The starting design was a 72-residue helical minibinder set against a receptor protein serine/threonine kinase from Bilateria, whose sequence here may be a single domain.

Target: MAPEVLDDTIQMDCFESYKRVDIWAFGLVLWEIARRTVSNGIVEDYKPPFHDMVPNDPSFEDMRKVVCVDQQRPNIPNRWFSDPTLTSIAKLMKECWYQNPSARLTALRIKKTLTKIDNSLDKIKADC

Starting design: LSALQRMYIYYHVFLLLVKETESPEELEEVFEDFARILRKLMKEAGYSREARRVYRDMVEVFERALEALRNN

Predicted complex (target, then binder):
């Protein structure tokens, strides 16, 4: 749940506010996918976002404390930074998680970034 | 990133862009672009059951969104 929803600062009658909540959620999807992406023979087990910071079946307040008060974000494994693609994906997901919803990426910017990443992958002779 | 993982990522981007489209013509353009991308990736994924499901899910989202726009 996005920080502005958890701390009740979202402008509920503004369509732009809901789009930014969706961008936050997209970043979490990228994190989940990246954890399951193998690099150098390493992959993390599937875990939900914030699994290491909240109890199982966390309450609204558990999430509010972690996300809004402590301003924590899902941990980025160090192994991703040895892979240029995962590094680019890590930067992308972090830009979806800014506390300020207006600072987050737009859907069009995300598409543009992903297209650049794909073009780089197509030029690399790696068979993975 | 495997081809299947890239399909999931683009599928979710498509979902974001659908919410921003305001006309059937614009939606059709977005869909044609993403359909081309996902078909290429689905071939790279060997047309696996999972890859075919992601593609079908995108088509279903497109059809429902198109109907909604035509009713506005």
């Amino acid at each position: 749940m996005a920080p502005e929803v958890l701390d009740d600062t979202i402008q509920m009658d503004c369509f732009e506010s809901y789009k930014r909540v969706d961008i936050w959620a997209f970043g979490l999807v990228l994190w989940e996918i990246a954890r399951r992406t193998v690099s150098n023979g390493i992959v993390e087990d599937y875990k939900p976002p914030f699994h290491d910071m909240v109890p199982n079946d966390p309450s609204f307040e558990d999430m509010r404390k972690v996300v809004c008060v402590d301003q924590q974000r899902p941990n980025i494994p160090n192994r991703w930074f040895s892979d240029p693609t995962l590094t680019s994906i890590a930067k992308l997901m972090k830009e979806c998680w800014y506390q300020n919803p207006s600072a987050r990426l737009t859907a069009l910017r995300i598409k543009k970034t992903l297209t650049k990443i794909d073009n780089s992958l197509d030029k690399i002779k790696a068979d993975c | 990133l495997s081809a299947l993982q890239r399909m999931y990522i683009y599928y979710h981007v498509f979902l974001l862009l659908v919410k921003e489209t305001e006309s059937p013509e614009e939606l059709e353009e977005v869909f044609e672009d993403f359909a081309r991308i996902l078909r290429k990736l689905m071939k790279e994924a060997g047309y696996s059951r999972e890859a075919r499901r992601v593609y079908r899910d995108m088509v279903e989202v497109f059809e429902r969104a198109l109907e909604a726009l035509r009713n506005n």

Nothing was measured in the lab: every structure was predicted, and each effect was judged from a computed score.

The binder's first helix lay across a mostly helical face of the target. Binder I9, H12, V13, L16 and L17 covered a largely nonpolar patch that included target I23, F26, V29, L30, I33, A107, L108 and L114. Binder Q5 hydrogen-bonded to target T37, while binder R6 and Y10 engaged target D118. From the second helix, binder D33 and F34 met target K111, and binder K40 paired with target D122.

Each mutant was built on the best design so far, called the reference, and compared with it. All replacements were in the binder.

## Mutant 1: L16M

L16M, in the first helix, was predicted to strengthen binding and became the reference. Methionine kept the leucine's partners, target D22, I23, F26 and A107, so its flexible chain may simply have fitted them better. Elsewhere, binder I9 reached target F26 and binder E44 formed a salt bridge with target K125, while binder Q5 lost its hydrogen bond to the backbone of target R36.

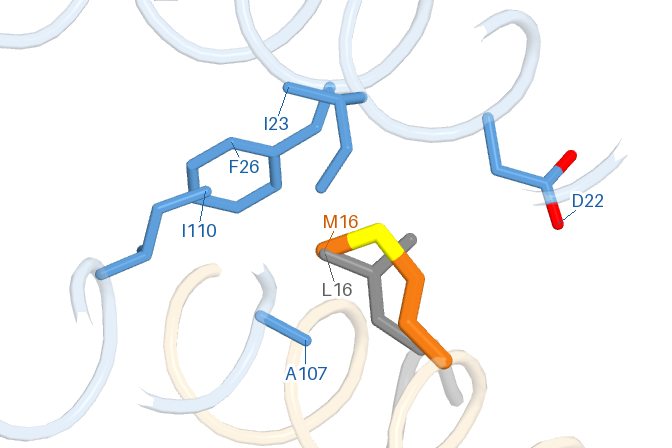
L16M beside target D22, I23, F26 and A107, with the old side chain gray, the new one orange and target residues blue. Dashes in these pictures mark polar contacts in a single prediction; the discussion ignores those that don't recur across predictions.

## Mutant 2: Q5E

With Q5E, early in the first helix, predicted binding was essentially unchanged, and glutamine stayed. Glutamate, of nearly the same shape, still lay against target I33 and hydrogen-bonded to target T37. The bridge from binder E44 to target K125 disappeared at no evident cost.

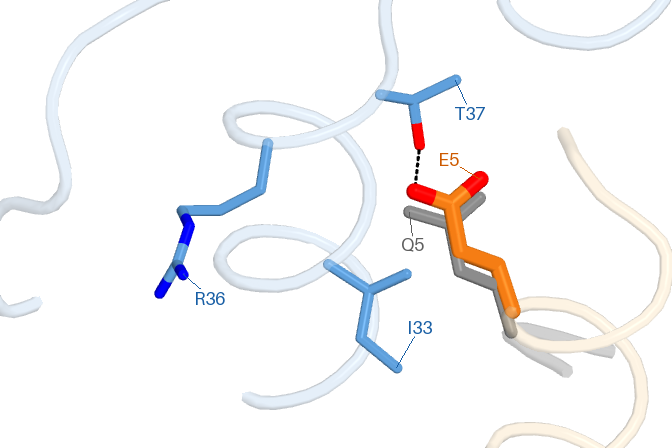
Q5E with target I33, R36 and T37.

## Mutant 3: V13A, E20Y, I37T, K40Y

V13A and E20Y in the first helix, with I37T and K40Y in the second, scored below the reference and were dropped. The smaller A13 still touched target F26 but no longer reached K111, and Y40 rested on target D122 without the lysine's salt bridge. Position 37 remained peripheral. Y20 added contact with target F15 and a hydrogen bond to target D22. The losses may have outweighed these gains, though no single replacement could be blamed.

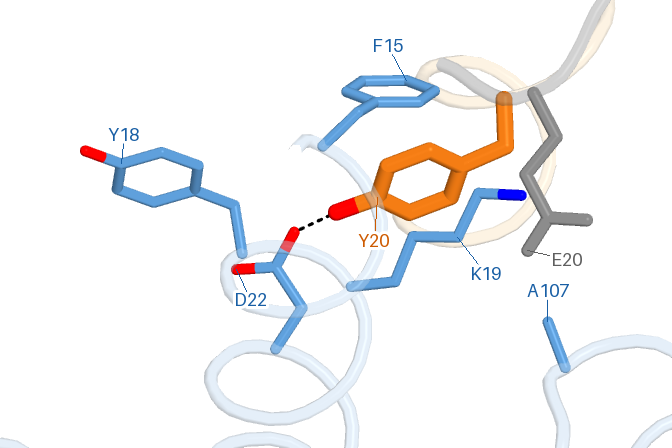
E20Y with target F15, Y18, K19, D22 and A107.

## Mutant 4: L1M

L1M, at the binder's N-terminus, was far superior by the score and was carried forward. Leucine had rested against target T37, T85 and I89, whereas methionine only grazed these, along with target I33 and L86. Binder Q5 regained its hydrogen bond to the backbone of target R36. Such light contacts did not explain so large a gain.

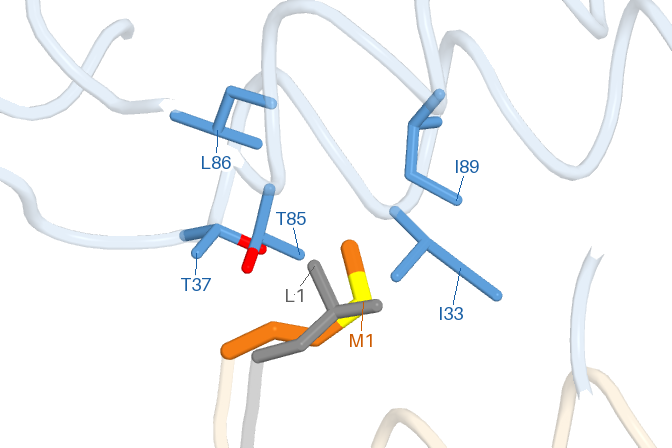
L1M among target I33, T37, T85, L86 and I89.

## Mutant 5: Y10F, V18A, E28R, E44K

Y10F and V18A in the first helix, with E28R and E44K in the second, improved predicted binding, and all entered the reference. F10 gave up the tyrosine's hydrogen bonds to target D118 and the L114 backbone, but lay against L114, T115 and D118. K44 paired with target D122, where E44 had paired with K125. Positions 18 and 28 had no lasting target contact before or after.

Binder R6 also gained a salt bridge to target D122 and a hydrogen bond to the D118 backbone, and binder K40 bridged to D118. A better charge match to these aspartates was a plausible cause, but the credit belonged to the set.

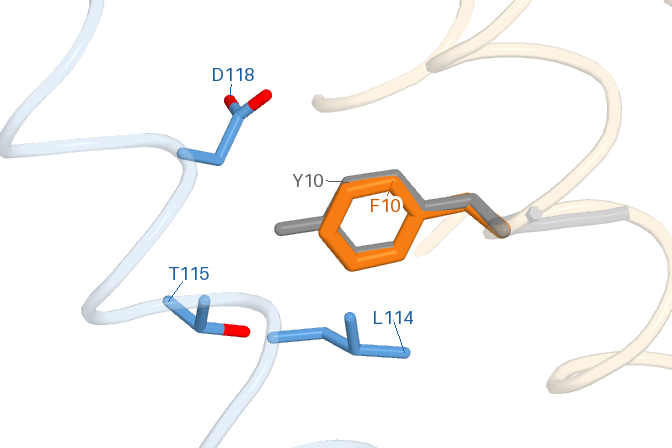
Y10F against target L114, T115 and D118.

## Mutant 6: I37M

I37M, in the second helix, scored level with the reference and was not kept. Isoleucine had only brushed target K111, and methionine found no persistent partner, as expected at the interface's edge. The links from binder K40 to target D118 and from binder R6 to its backbone were lost, suggesting that neither was decisive.

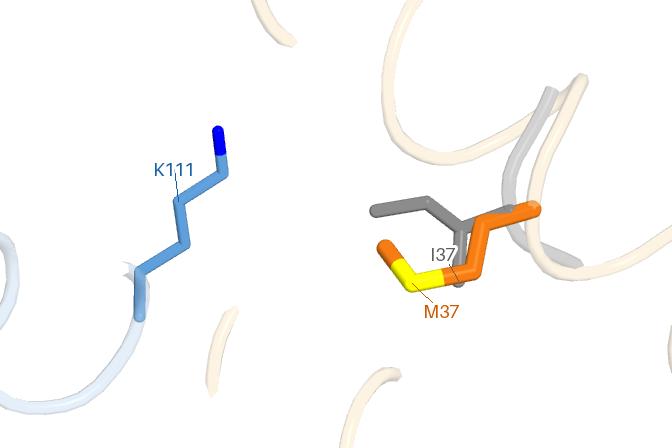
I37M near target K111.

## Mutant 7: F10T, H12W, V13L, L41Y

F10T, H12W and V13L in the first helix, with L41Y in the second, were predicted to weaken binding greatly and were discarded. The binder could not be placed reliably, so its new contacts were unknown. Threonine removed the ring lying on target L114, while tryptophan and leucine added bulk where H12 and V13 had met target F26. Lost packing or crowding could have been responsible. Binder L41 had only skimmed target D118.

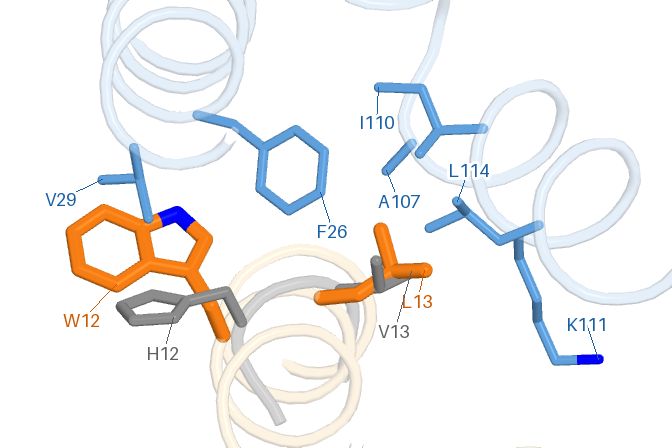
V13L and H12W with target F26, V29, A107, I110, K111 and L114.

## Mutant 8: K44T

K44T, in the second helix, was far inferior by the score, and lysine was retained. No trustworthy complex emerged. Threonine could not supply the salt bridge to target D122, and its branched side chain is less suited to a helix. Earlier references had docked with glutamate here, however, so the missing charge seemed an incomplete explanation.

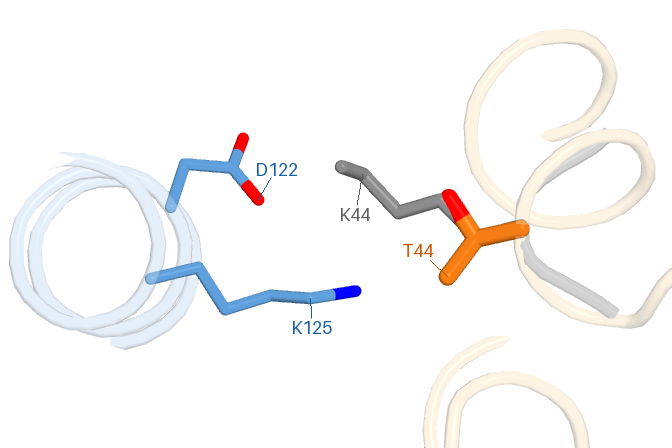
K44T, overlaid on the earlier design's pose, near target D122 and K125.

## Mutant 9: Q5L

Predicted binding was reduced by Q5L, and the first helix kept its glutamine. Leucine preserved the contact with target I33 but could not hydrogen-bond to target T37. Since glutamate had kept that bond and held the score, the position appeared to favor a polar tip, whether charged or neutral.

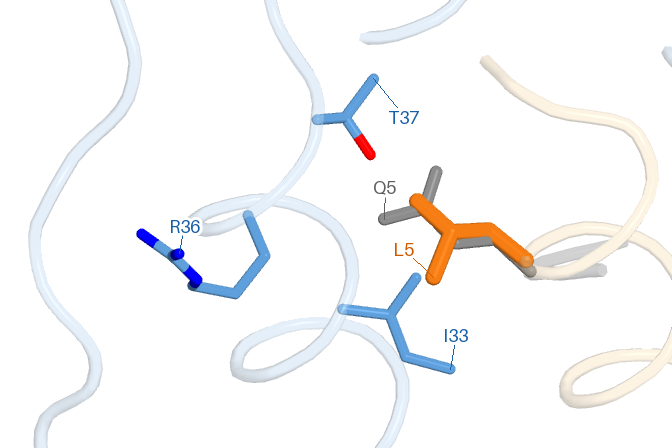
Q5L with target I33, R36 and T37.

## Mutant 10: F10Y, K40R, K44E, E50D

F10Y in the first helix, K40R and K44E in the second, and E50D in the third together scored below the reference and were set aside. Y10 recovered its hydrogen bonds to target D118 and the L114 backbone but lost contact with T115. R40 only brushed target D118 and D122, both of which lysine had bridged, and E44 put a negative charge near D122. Position 50 stayed clear of the target. Poorer charge pairing may have caused the decline, although these effects were not separated.

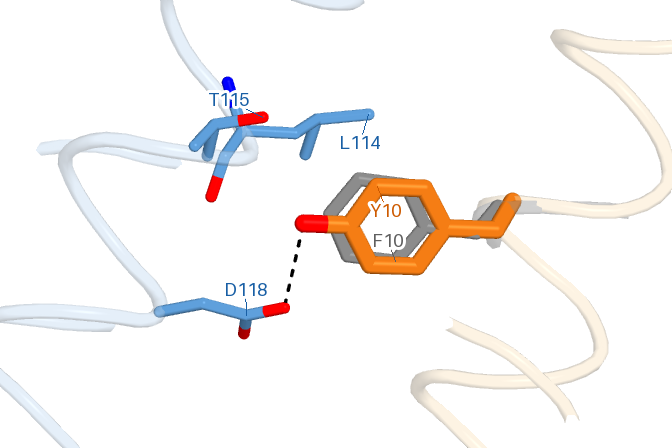
F10Y against target L114, T115 and D118.

## Mutant 11: I9M

I9M, in the first helix, left predicted binding about the same and was not adopted. Isoleucine had touched target F26, L30, I33 and L114, whereas methionine held only L30 and L114. This nonpolar site seemed to tolerate a change of shape in a similarly sized hydrophobic residue.

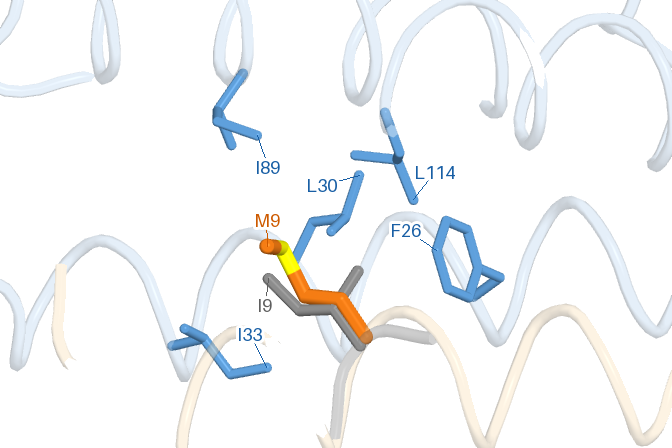
I9M among target F26, L30, I33, I89 and L114.

## Mutant 12: F34M

F34M, in the second helix, scored far below the reference and was rejected. Phenylalanine had lain against target K111, and the mutant gave no dependable binding position. The broad ring may have supported the lysine's hydrocarbon chain, or braced the binder's own helices, in a way that methionine could not.

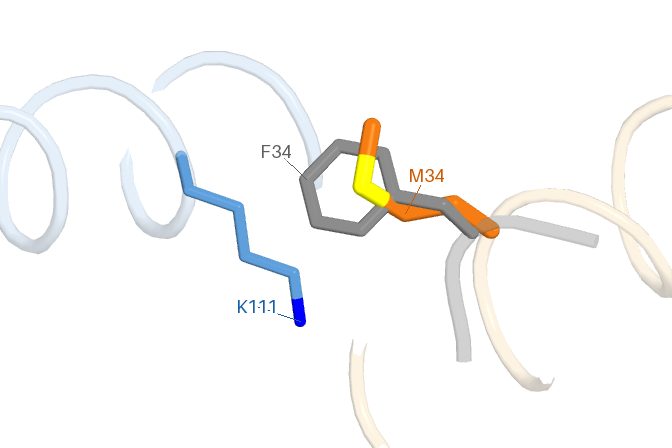
F34M, overlaid on the earlier design's pose, beside target K111.

## Mutant 13: E20R

E20R, late in the first helix, was predicted to weaken binding sharply, so glutamate stayed. E20 had rested against target K19, and with arginine the binder's placement became uncertain. Repulsion from that lysine was a reasonable inference, although E20 had shown no salt bridge to it.

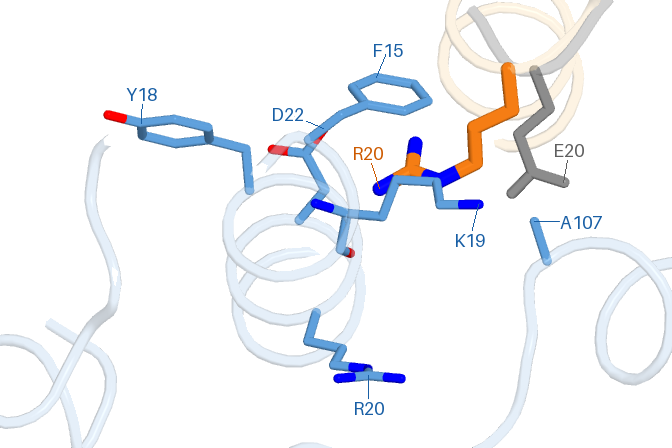
E20R, overlaid on the earlier design's pose, near target F15, Y18, K19, R20 and D22.

## Mutant 14: F10V

With F10V, in the first helix, predicted binding was greatly reduced, and phenylalanine was kept. Valine maintained none of the ring's contacts with target L114, T115 and D118. Binder R6 also lost its links to target D122 and the D118 backbone, and binder K40 its bridge to D118. Valine was probably too short, whereas either aromatic residue could reach this surface.

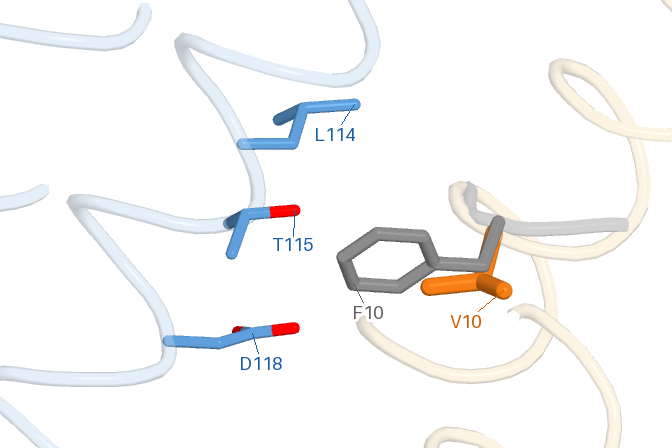
F10V with target L114, T115 and D118.

## Mutant 15: K44S

K44S, in the second helix, proved far inferior by the score and was dropped. Serine had no stable target contact in place of the bridge to D122, and binder L17 lost touch with target K111. Since serine is unbranched, branching alone could not account for both this result and threonine's. Both are short and form helices less readily than lysine or glutamate, which may have mattered alongside charge.

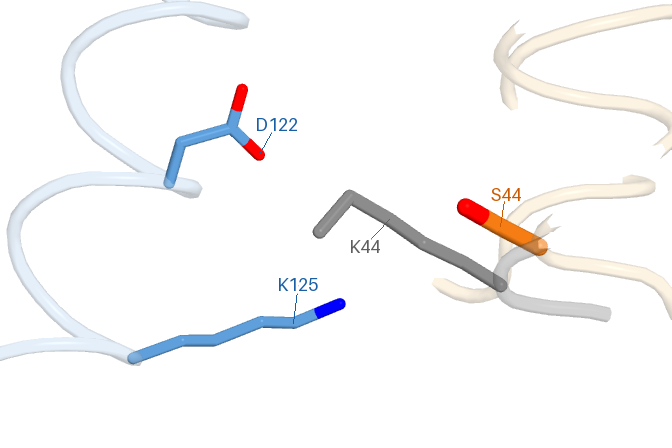
K44S near target D122 and K125.

## Mutant 16: R6Y, F10Y, D33N, F34L

R6Y and F10Y in the first helix, with D33N and F34L in the second, scored far below the reference and were not retained. The predicted arrangement was too uncertain to read. Y6 lacked the charge that had paired with target D118 and D122, while N33 and L34 removed the charge and ring that had met target K111. Any of these could have contributed. Y10 was a less likely cause, having docked in earlier designs.

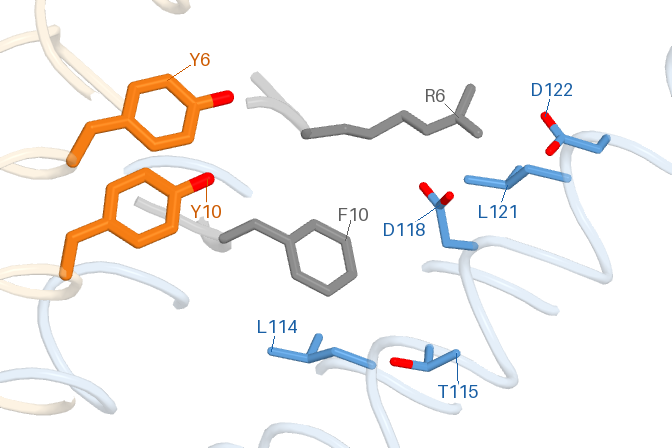
R6Y and F10Y, overlaid on the earlier design's pose, with target L114, T115, D118, L121 and D122.

## Mutant 17: M16G, L17Q, E20K, F34I

M16G, L17Q and E20K in the first helix, with F34I in the second, greatly reduced predicted binding and were discarded. No credible docked position was found. Glycine removed the side chain covering target I23 and F26, and glutamine put a polar group where leucine had met target A107 and L108. K20 brought positive charge toward target K19, and I34 lacked the ring beside target K111. The positions' separate contributions remained unknown.

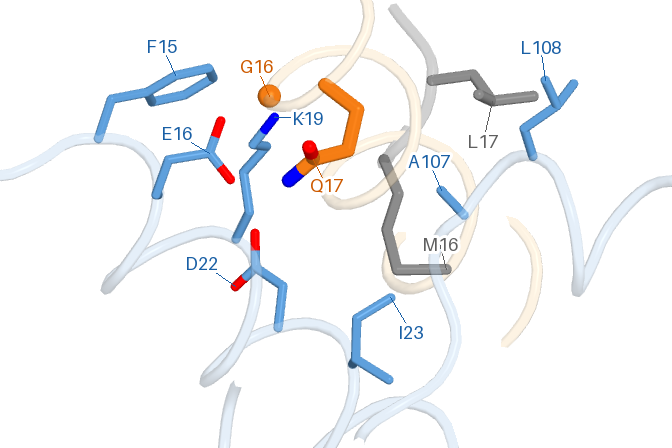
L17Q and M16G, overlaid on the earlier design's pose, with target F15, K19, D22, I23, A107 and L108.

## The final design and the target's preferences

The best design overall was mutant 5, carrying L1M, Y10F, L16M, V18A, E28R and E44K. It scored far above the start, and its interface was predicted with confidence.

Final design: MSALQRMYIFYHVFLMLAKETESPEELREVFEDFARILRKLMKKAGYSREARRVYRDMVEVFERALEALRNN

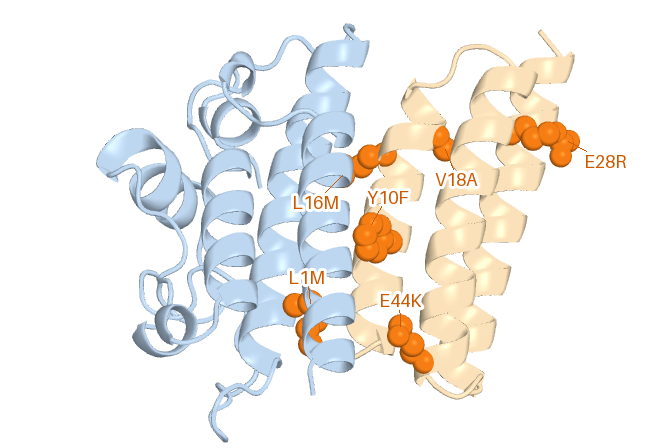
The whole final complex, with the target pale blue, the binder pale orange and side chains that differ from the start as orange spheres.

The predictions favored a first helix with a nonpolar face, in which binder I9, V13, M16 and L17, joined by H12, covered the patch around target F26, L30 and A107. Methionine scored above leucine at binder positions 1 and 16, for reasons the contacts left unclear. Position 10 called for an aromatic ring against target L114, and position 5 for a hydrogen-bonding partner for target T37. Positions 9 and 37 accepted methionine without gain.

Around that patch, the favored design matched the target's charges. Binder R6, K40 and K44 faced target D118 and D122, binder K19 paired with target D22, and binder D33 and F34 met target K111. Of these binder positions, only 34 and 44 were changed alone. The predictions argued against leucine at binder position 5, a small residue at 10, positive charge at 20, loss of the ring at 34, and serine or threonine at 44.